Substitutions in a minibinder against a Betaproteobacteria cytoplasmic protein

The target was a cytoplasmic protein from Betaproteobacteria.

Target sequence: MNELLAAYRYTTNNWAQIQASKLCGCCNCMQIFPPDEITAWAGLDLDRVDDPAAVAQQTAMCPRCGNEAVLGDQSGFPVNAPFLLRMNEAWFQRTLIRPAIKKK

Starting binder sequence: NKKMVRRLKAIFKFGEDLLEATFDFFIKSEVSIEENKETLDILQAVMDIHQEIIENTSNPYLRREAKRTKKKLELLHGFLEKFYLMQLANQ

Here is the predicted structure of the unmutated complex.
Amino acid sequence: MNELLAAYRYTTNNWAQIQASKLCGCCNCMQIFPPDEITAWAGLDLDRVDDPAAVAQQTAMCPRCGNEAVLGDQSGFPVNAPFLLRMNEAWFQRTLIRPAIKKK
Amino acid sequence: NKKMVRRLKAIFKFGEDLLEATFDFFIKSEVSIEENKETLDILQAVMDIHQEIIENTSNPYLRREAKRTKKKLELLHGFLEKFYLMQLANQ
């Protein structure tokens, strides 16, 4: 539980993480790619484009599906198929089998 | 107008601050069923505020920002709702 929650925080404001990474993965489409395929970034404050703090607040958009769901290998979390599947199931899939629970 | 834009930007900042506080709360503590339910209700209320902005603004920049923040709130709400259902099942 806490691992998947903590990893999701690393998909936001991740410009520096991605610049330092050699491999990236998207939690939405589960594709793996090098960071140089990332050409679109969200969250830049256009009033502060010269401010390093504003540049650092940018969020990578997946080059395949466009979602703000990219982890780099410098996040501290594995960029591999099993981990991306766990993140996808936790955050982006809506179909979960609900446990049987008693109602009032 | 300039006053309305400032007010709406403050709402978006509140939404972002709520996201960060919620991450901190759930990562740093064992959150009860009751606390999770309260959190889901707060997230839903803030999502509804952002949806109202999306539907009523004529400013495309403000609409885009509202949609982006609402999407983050929705993803967190969905994650925590699954946790809430698991907590109920273990009661």

All structures and effects on binding here were computed, not measured, and reflect how a predicted interface was judged.

Trial 1. Within the binder, the L75V substitution decreased predicted affinity relative to the starting design, which remained the template (the best design so far). L75, on helix 3, lay against the target's W91 and F92. Valine kept both neighbours and also met target Y8, so lost partners did not explain the drop. A shorter, beta-branched side chain may have fitted this aromatic patch less snugly, and valine also suits a helix less well than leucine.

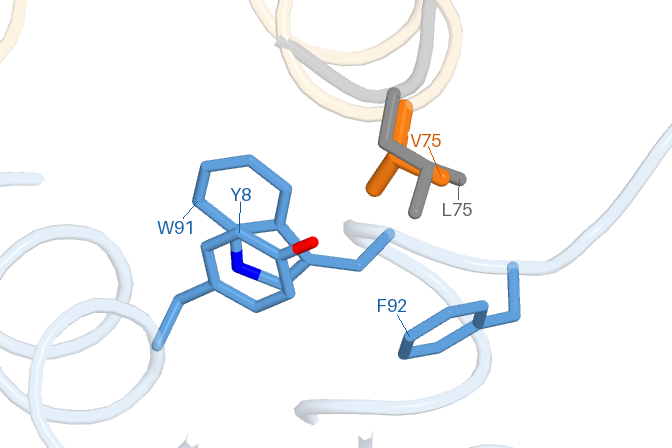
L75V beside target Y8, W91 and F92, with the old side chain in gray, the new one in orange and target residues in blue. These views use one predicted model apiece and draw its polar contacts as dashes; the text follows the consensus of the predictions, so the two can differ.

Trial 2. Predicted engagement of the target by the F79Y variant persisted essentially unchanged, and the template was kept. F79, on helix 3, nestled among the target's M1, L4, L5, A90 and W91. Tyrosine lost L4 but held the others and made a hydrogen bond to the M1 backbone. The site apparently tolerated a hydroxyl on the ring without rewarding it.

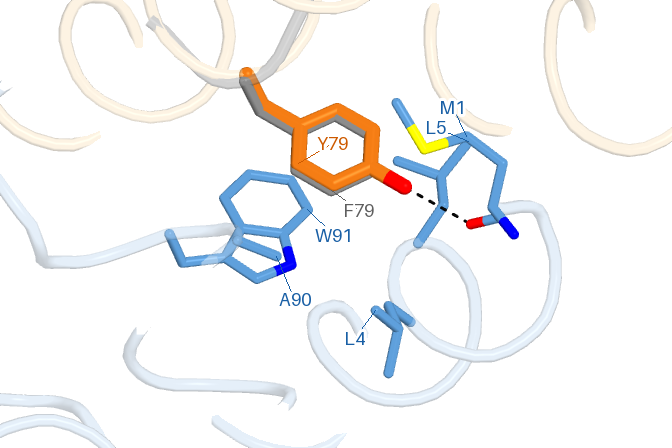
F79Y with target M1, L4, L5, A90 and W91.

Trial 3. F26S was flagged as probably far looser than the template in the prediction, and was dropped. Phenylalanine and serine at this helix 1 position both only grazed the target's N2 and L5. The variant even gained a salt bridge from binder K72 to target E68, so the contacts did not account for the loss. One possibility is that the large ring supported the binder's own helical packing.

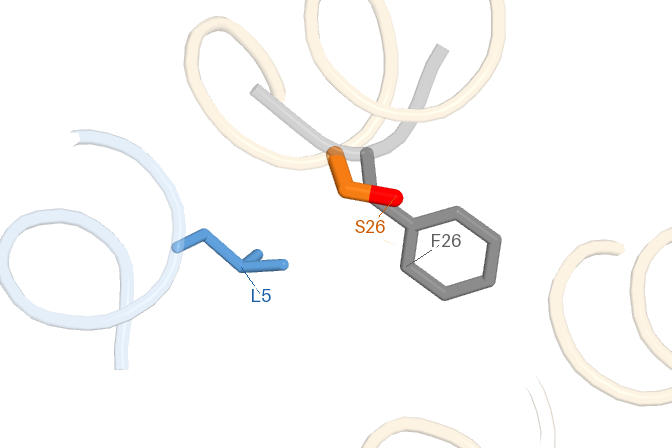
F26S next to target L5.

Trial 4. Predicted affinity for the combination of F26R, R68K and F79L was severely compromised, and the template stood. In the template, binder R68 on helix 3 rested against target A42 and formed a salt bridge with target E68, while F79 occupied the hydrophobic site and F26 sat at the margin. The variant could not be placed reliably on the target, so its contacts were unknown, and no single substitution could be blamed.

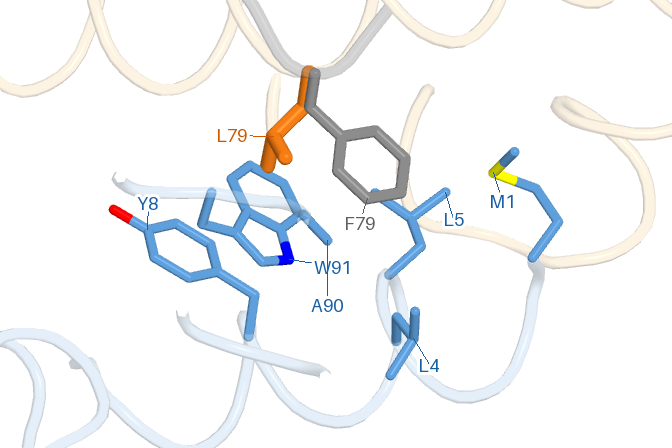
F79L, with the variant laid onto the template's pose, near target M1, L4, L5, Y8, A90 and W91.

Trial 5. Together, R68L, L75Y and F83A greatly decreased the binder's predicted affinity, and none was retained. These helix 3 substitutions removed the charge that paired with target E68, put a larger ring where leucine had met target W91 and F92, and cut back the side chain covering target M1. Any of them could have mattered, but there was no dependable model of the complex to inspect.

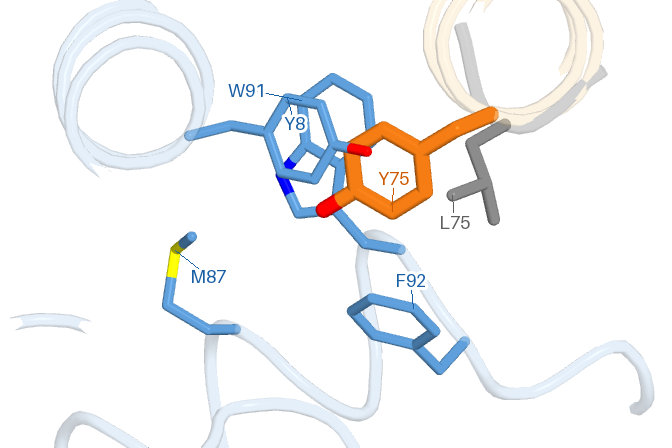
L75Y, with the variant superimposed on the template's pose, near target Y8, M87, W91 and F92.

Trial 6. Modelled engagement of the target by the I27L variant intensified, and it became the template. I27, on helix 1, had contacted the target's L5 and A6. Leucine kept those and reached target N2, while nearby binder F23 picked up target W91. Since the two side chains are isomers, the gain probably came from shape, or from leucine's greater preference for helices.

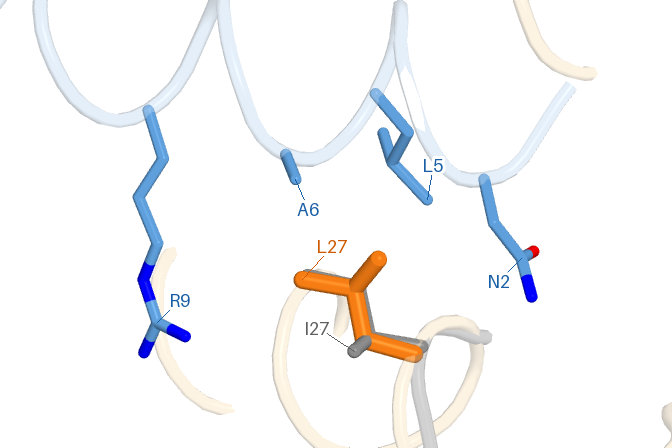
I27L alongside target N2, L5, A6 and R9.

Trial 7. The variant with K9Y, F26T and L85W was predicted to be far looser than the template and was set aside. Binder K9, on helix 1, had formed a salt bridge with target D47, whereas tyrosine found no lasting partner. T26 leaned on target L5, and position 85 on helix 3 traded target L96 for R98. Binder F23 also lost target W91. The broken salt bridge and the removal of F26, already costly in trial 3, were both plausible causes.

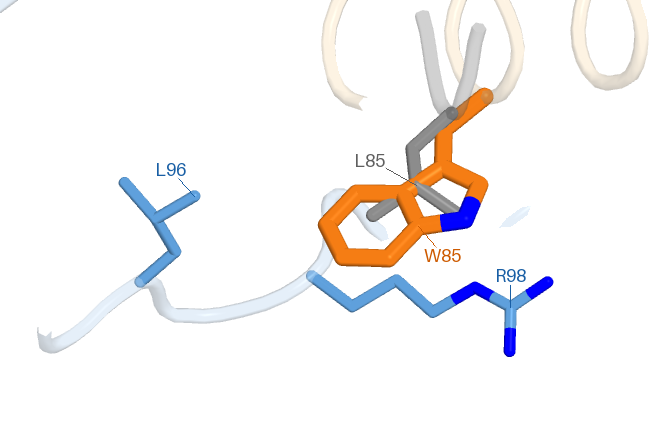
L85W with target L96 and R98.

Trial 8. Computed affinity for K82D was improved, and the substitution joined I27L in the template. K82, on helix 3, had donated hydrogen bonds to the backbone of target E89, A90 and Q93. Aspartate instead formed a salt bridge with target R94 and lay against I97 and R98. Target R94 also gained a salt bridge with binder E81 and a backbone hydrogen bond with binder G78. A negative charge seemed to suit this arginine-bearing loop better than a positive one.

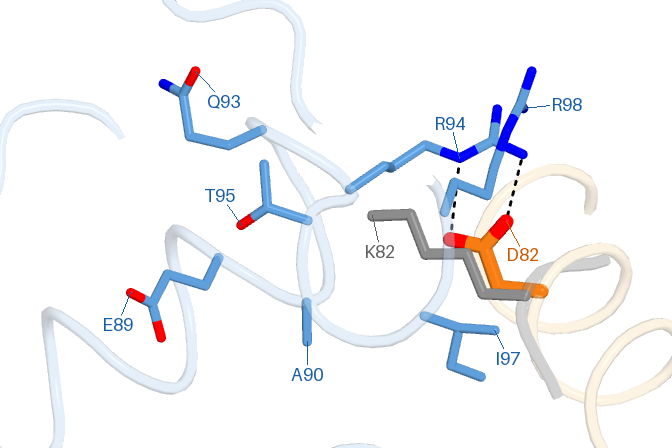
K82D among target E89, A90, Q93, R94, I97 and R98.

Trial 9. Introducing R68N, F79M and L85F sharply decreased predicted affinity, leaving the template as it was. Asparagine could not supply the charge that binder R68 had offered target E68, methionine removed the ring beside target W91, and phenylalanine added bulk where L85 had met target R98. The prediction settled on no trustworthy binding arrangement, so the individual effects stayed unresolved.

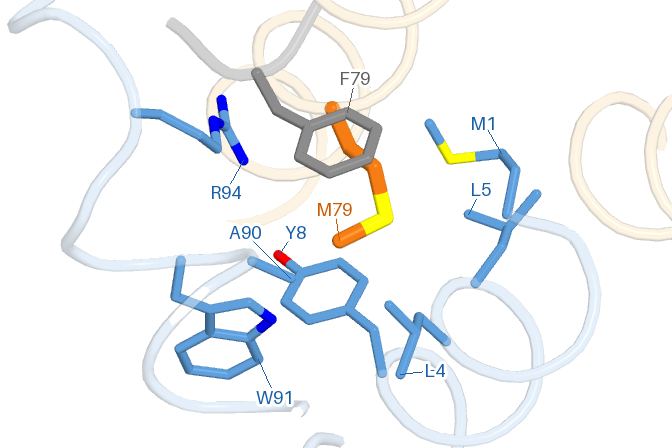
F79M with target M1, L4, L5, Y8, A90, W91 and R94.

Trial 10. With E16M, S29N and F83M, predicted engagement of the target intensified, and all three entered the template. On helix 1, M16 brushed target T12, where glutamate had made no consistent contact. Binder loop position 29 had no stable target partner before or after, and M83 covered target M1 as phenylalanine had. Elsewhere, binder F23 gained target Y8, and binder K71 and K72 formed hydrogen bonds to target N67 and T12, respectively. The benefit may have been indirect and could not be assigned to any one substitution.

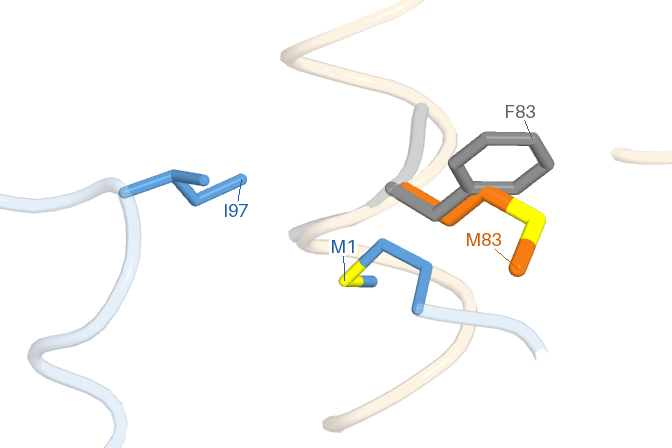
F83M beside target M1 and I97.

Trial 11. F79L on its own was flagged as probably much looser than the template in the model, and was not kept. Leucine still met the target's M1, A90 and W91 but no longer reached L4 or L5, and binder F23 lost target Y8 and W91. Hydrophobicity alone appeared insufficient here. The phenyl ring probably spanned the gap between the target's N-terminal helix and the helix carrying W91 in a way leucine could not.

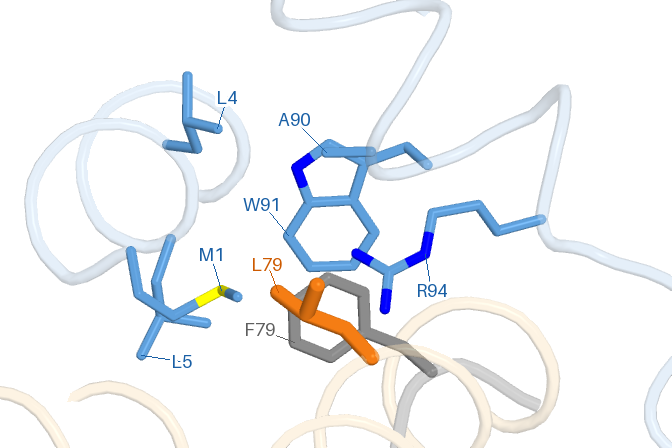
F79L among target M1, L4, L5, A90, W91 and R94.

Trial 12. Expected affinity for L76M was effectively unaltered, so the template kept leucine. L76, on helix 3, had rested against target W91. Methionine preserved that contact and extended to target L5, while binder F23 lost W91. These shifts may have offset each other, and the position seemed able to accept either hydrophobic side chain.

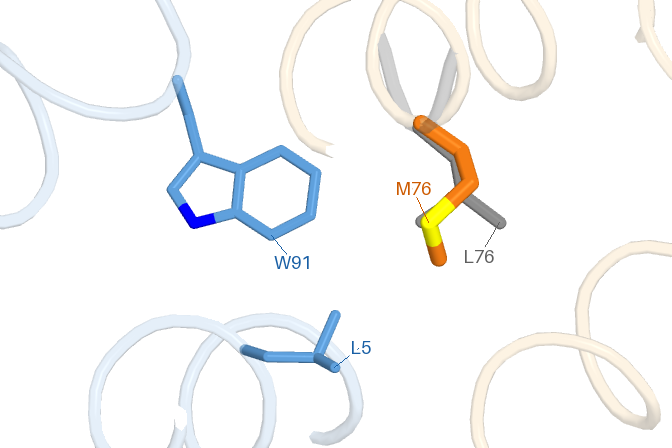
L76M next to target L5 and W91.

Trial 13. Within the binder, G15A, E52I and M83F did not appreciably alter predicted affinity, and the template was retained. Positions 15 on helix 1 and 52 on helix 2 had no persistent target contact in either form. The restored F83 still met target M1, although binder F23 lost target Y8 and binder M86 lost target I97. This hinted that methionine at 83 was not essential, though the accompanying substitutions could have masked a difference.

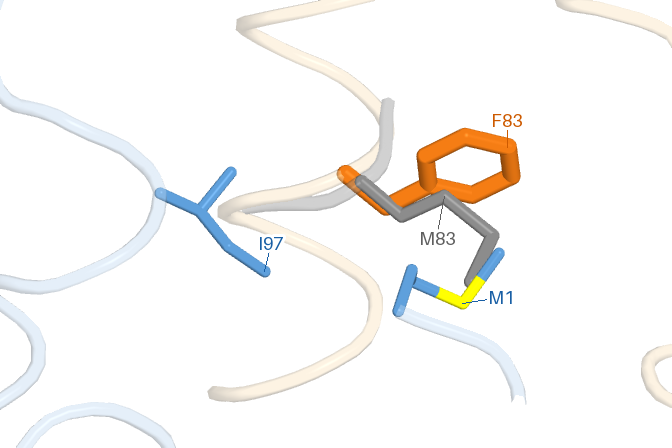
M83F with target M1 and I97.

Trial 14. Computed engagement of the target by the L75P variant waned, and leucine stayed. Proline still touched target W91 and F92 and added Y8. Binder K72 shifted toward target Y8, T11 and T12 and gave up its salt bridge with E68, while binder K9 lost target D45 and binder F23 lost target W91. Proline lacks the backbone amide hydrogen that a helix relies on, so distortion of helix 3 was a likely cause.

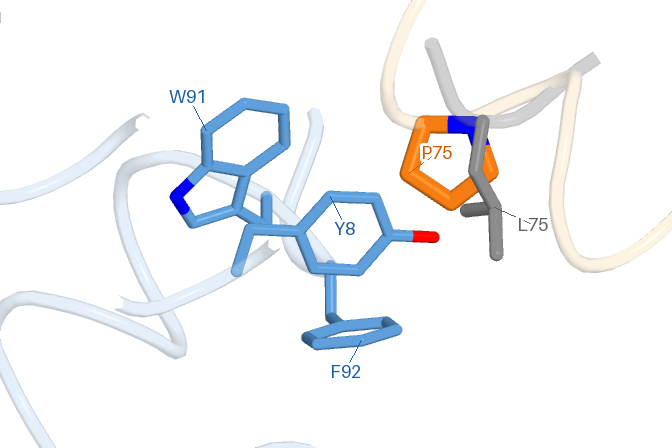
L75P beside target Y8, W91 and F92.

Trial 15. The combination of R68V, D82E and L85I came out as probably far looser than the template in the prediction, and was discarded. Binder V68 still lay against target A42 and E68 but lost arginine's salt bridge to E68 and its hydrogen bond to target T59. Binder D82 had by now paired with both target R94 and R98, yet glutamate only skimmed them despite its identical charge. Position 85 remained marginal. The loss of salt bridges at both sites offered a reasonable explanation, though their shares could not be separated.

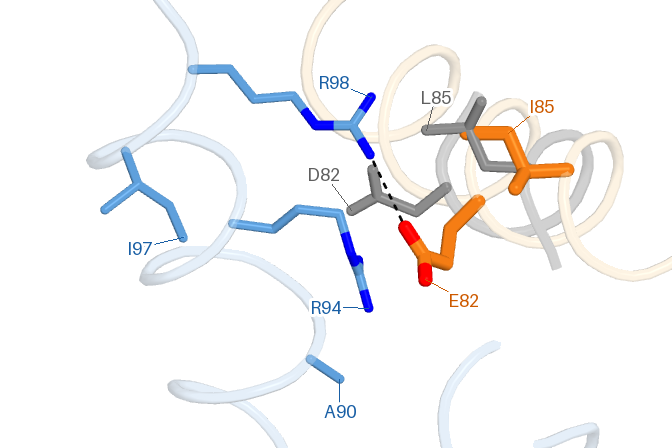
D82E and L85I with target A90, R94, I97 and R98.

Trial 16. Predicted affinity for F79W was compromised, and the template kept phenylalanine. Tryptophan retained target L5 and W91 and reached N2, but lost M1, L4 and A90. Binder F23, L75 and L76 all lost contact with target W91 as well. The indole was probably too bulky to sit as the phenyl ring had, unsettling the surrounding cluster.

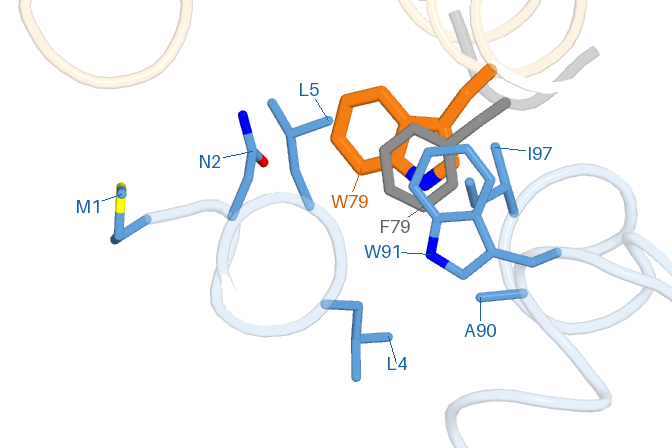
F79W among target M1, N2, L4, L5, A90, W91 and I97.

The best design overall was the template from trial 10, carrying E16M, I27L, S29N, K82D and F83M. It was predicted to bind far better than the starting design, and its interface was modelled with confidence.

Final binder sequence: NKKMVRRLKAIFKFGMDLLEATFDFFLKNEVSIEENKETLDILQAVMDIHQEIIENTSNPYLRREAKRTKKKLELLHGFLEDMYLMQLANQ

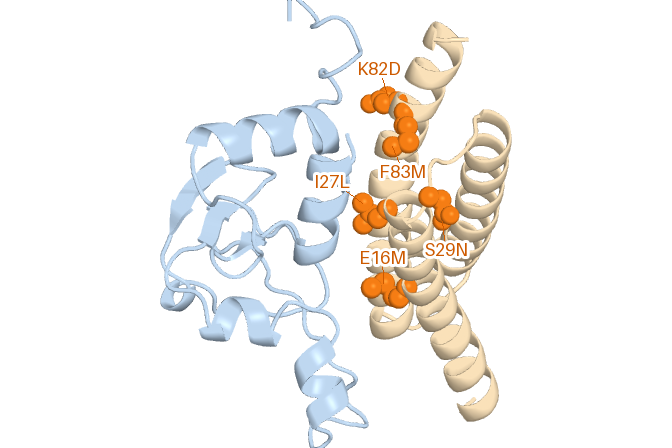
The whole final complex, with the target in pale blue, the binder in pale orange and side chains that differ from the start as orange spheres.

For this target, the predictions favored a closely fitted hydrophobic centre, built from binder F23 and L27 on helix 1 and L75, L76 and F79 on helix 3, over the target's N-terminal helix, W91 and F92. Position 79 did best with phenylalanine or tyrosine. Leucine was preferred to isoleucine at 27 and to valine or proline at 75. Position 76 accepted leucine or methionine, and either methionine or phenylalanine at 83 could cover target M1.

Around that centre, the predictions favored complementary charges. The clearest case was aspartate at binder position 82, facing target R94 and R98, with binder E81 also engaging R94. The final model further paired binder E20 and D24 with target R9, binder K9 with target D45 and D47, and binder R68 and K72 with target E68, although none of those positions was tested alone.

The substitutions to avoid, by these predictions, were leucine or tryptophan at 79, poor helix formers at 75, and a return to lysine at 82. Every variant that replaced binder R68 fared far worse, though always alongside other substitutions. Binder F26 was also best left in place: it made little contact with the target, yet changing it to serine was enough for a large predicted loss.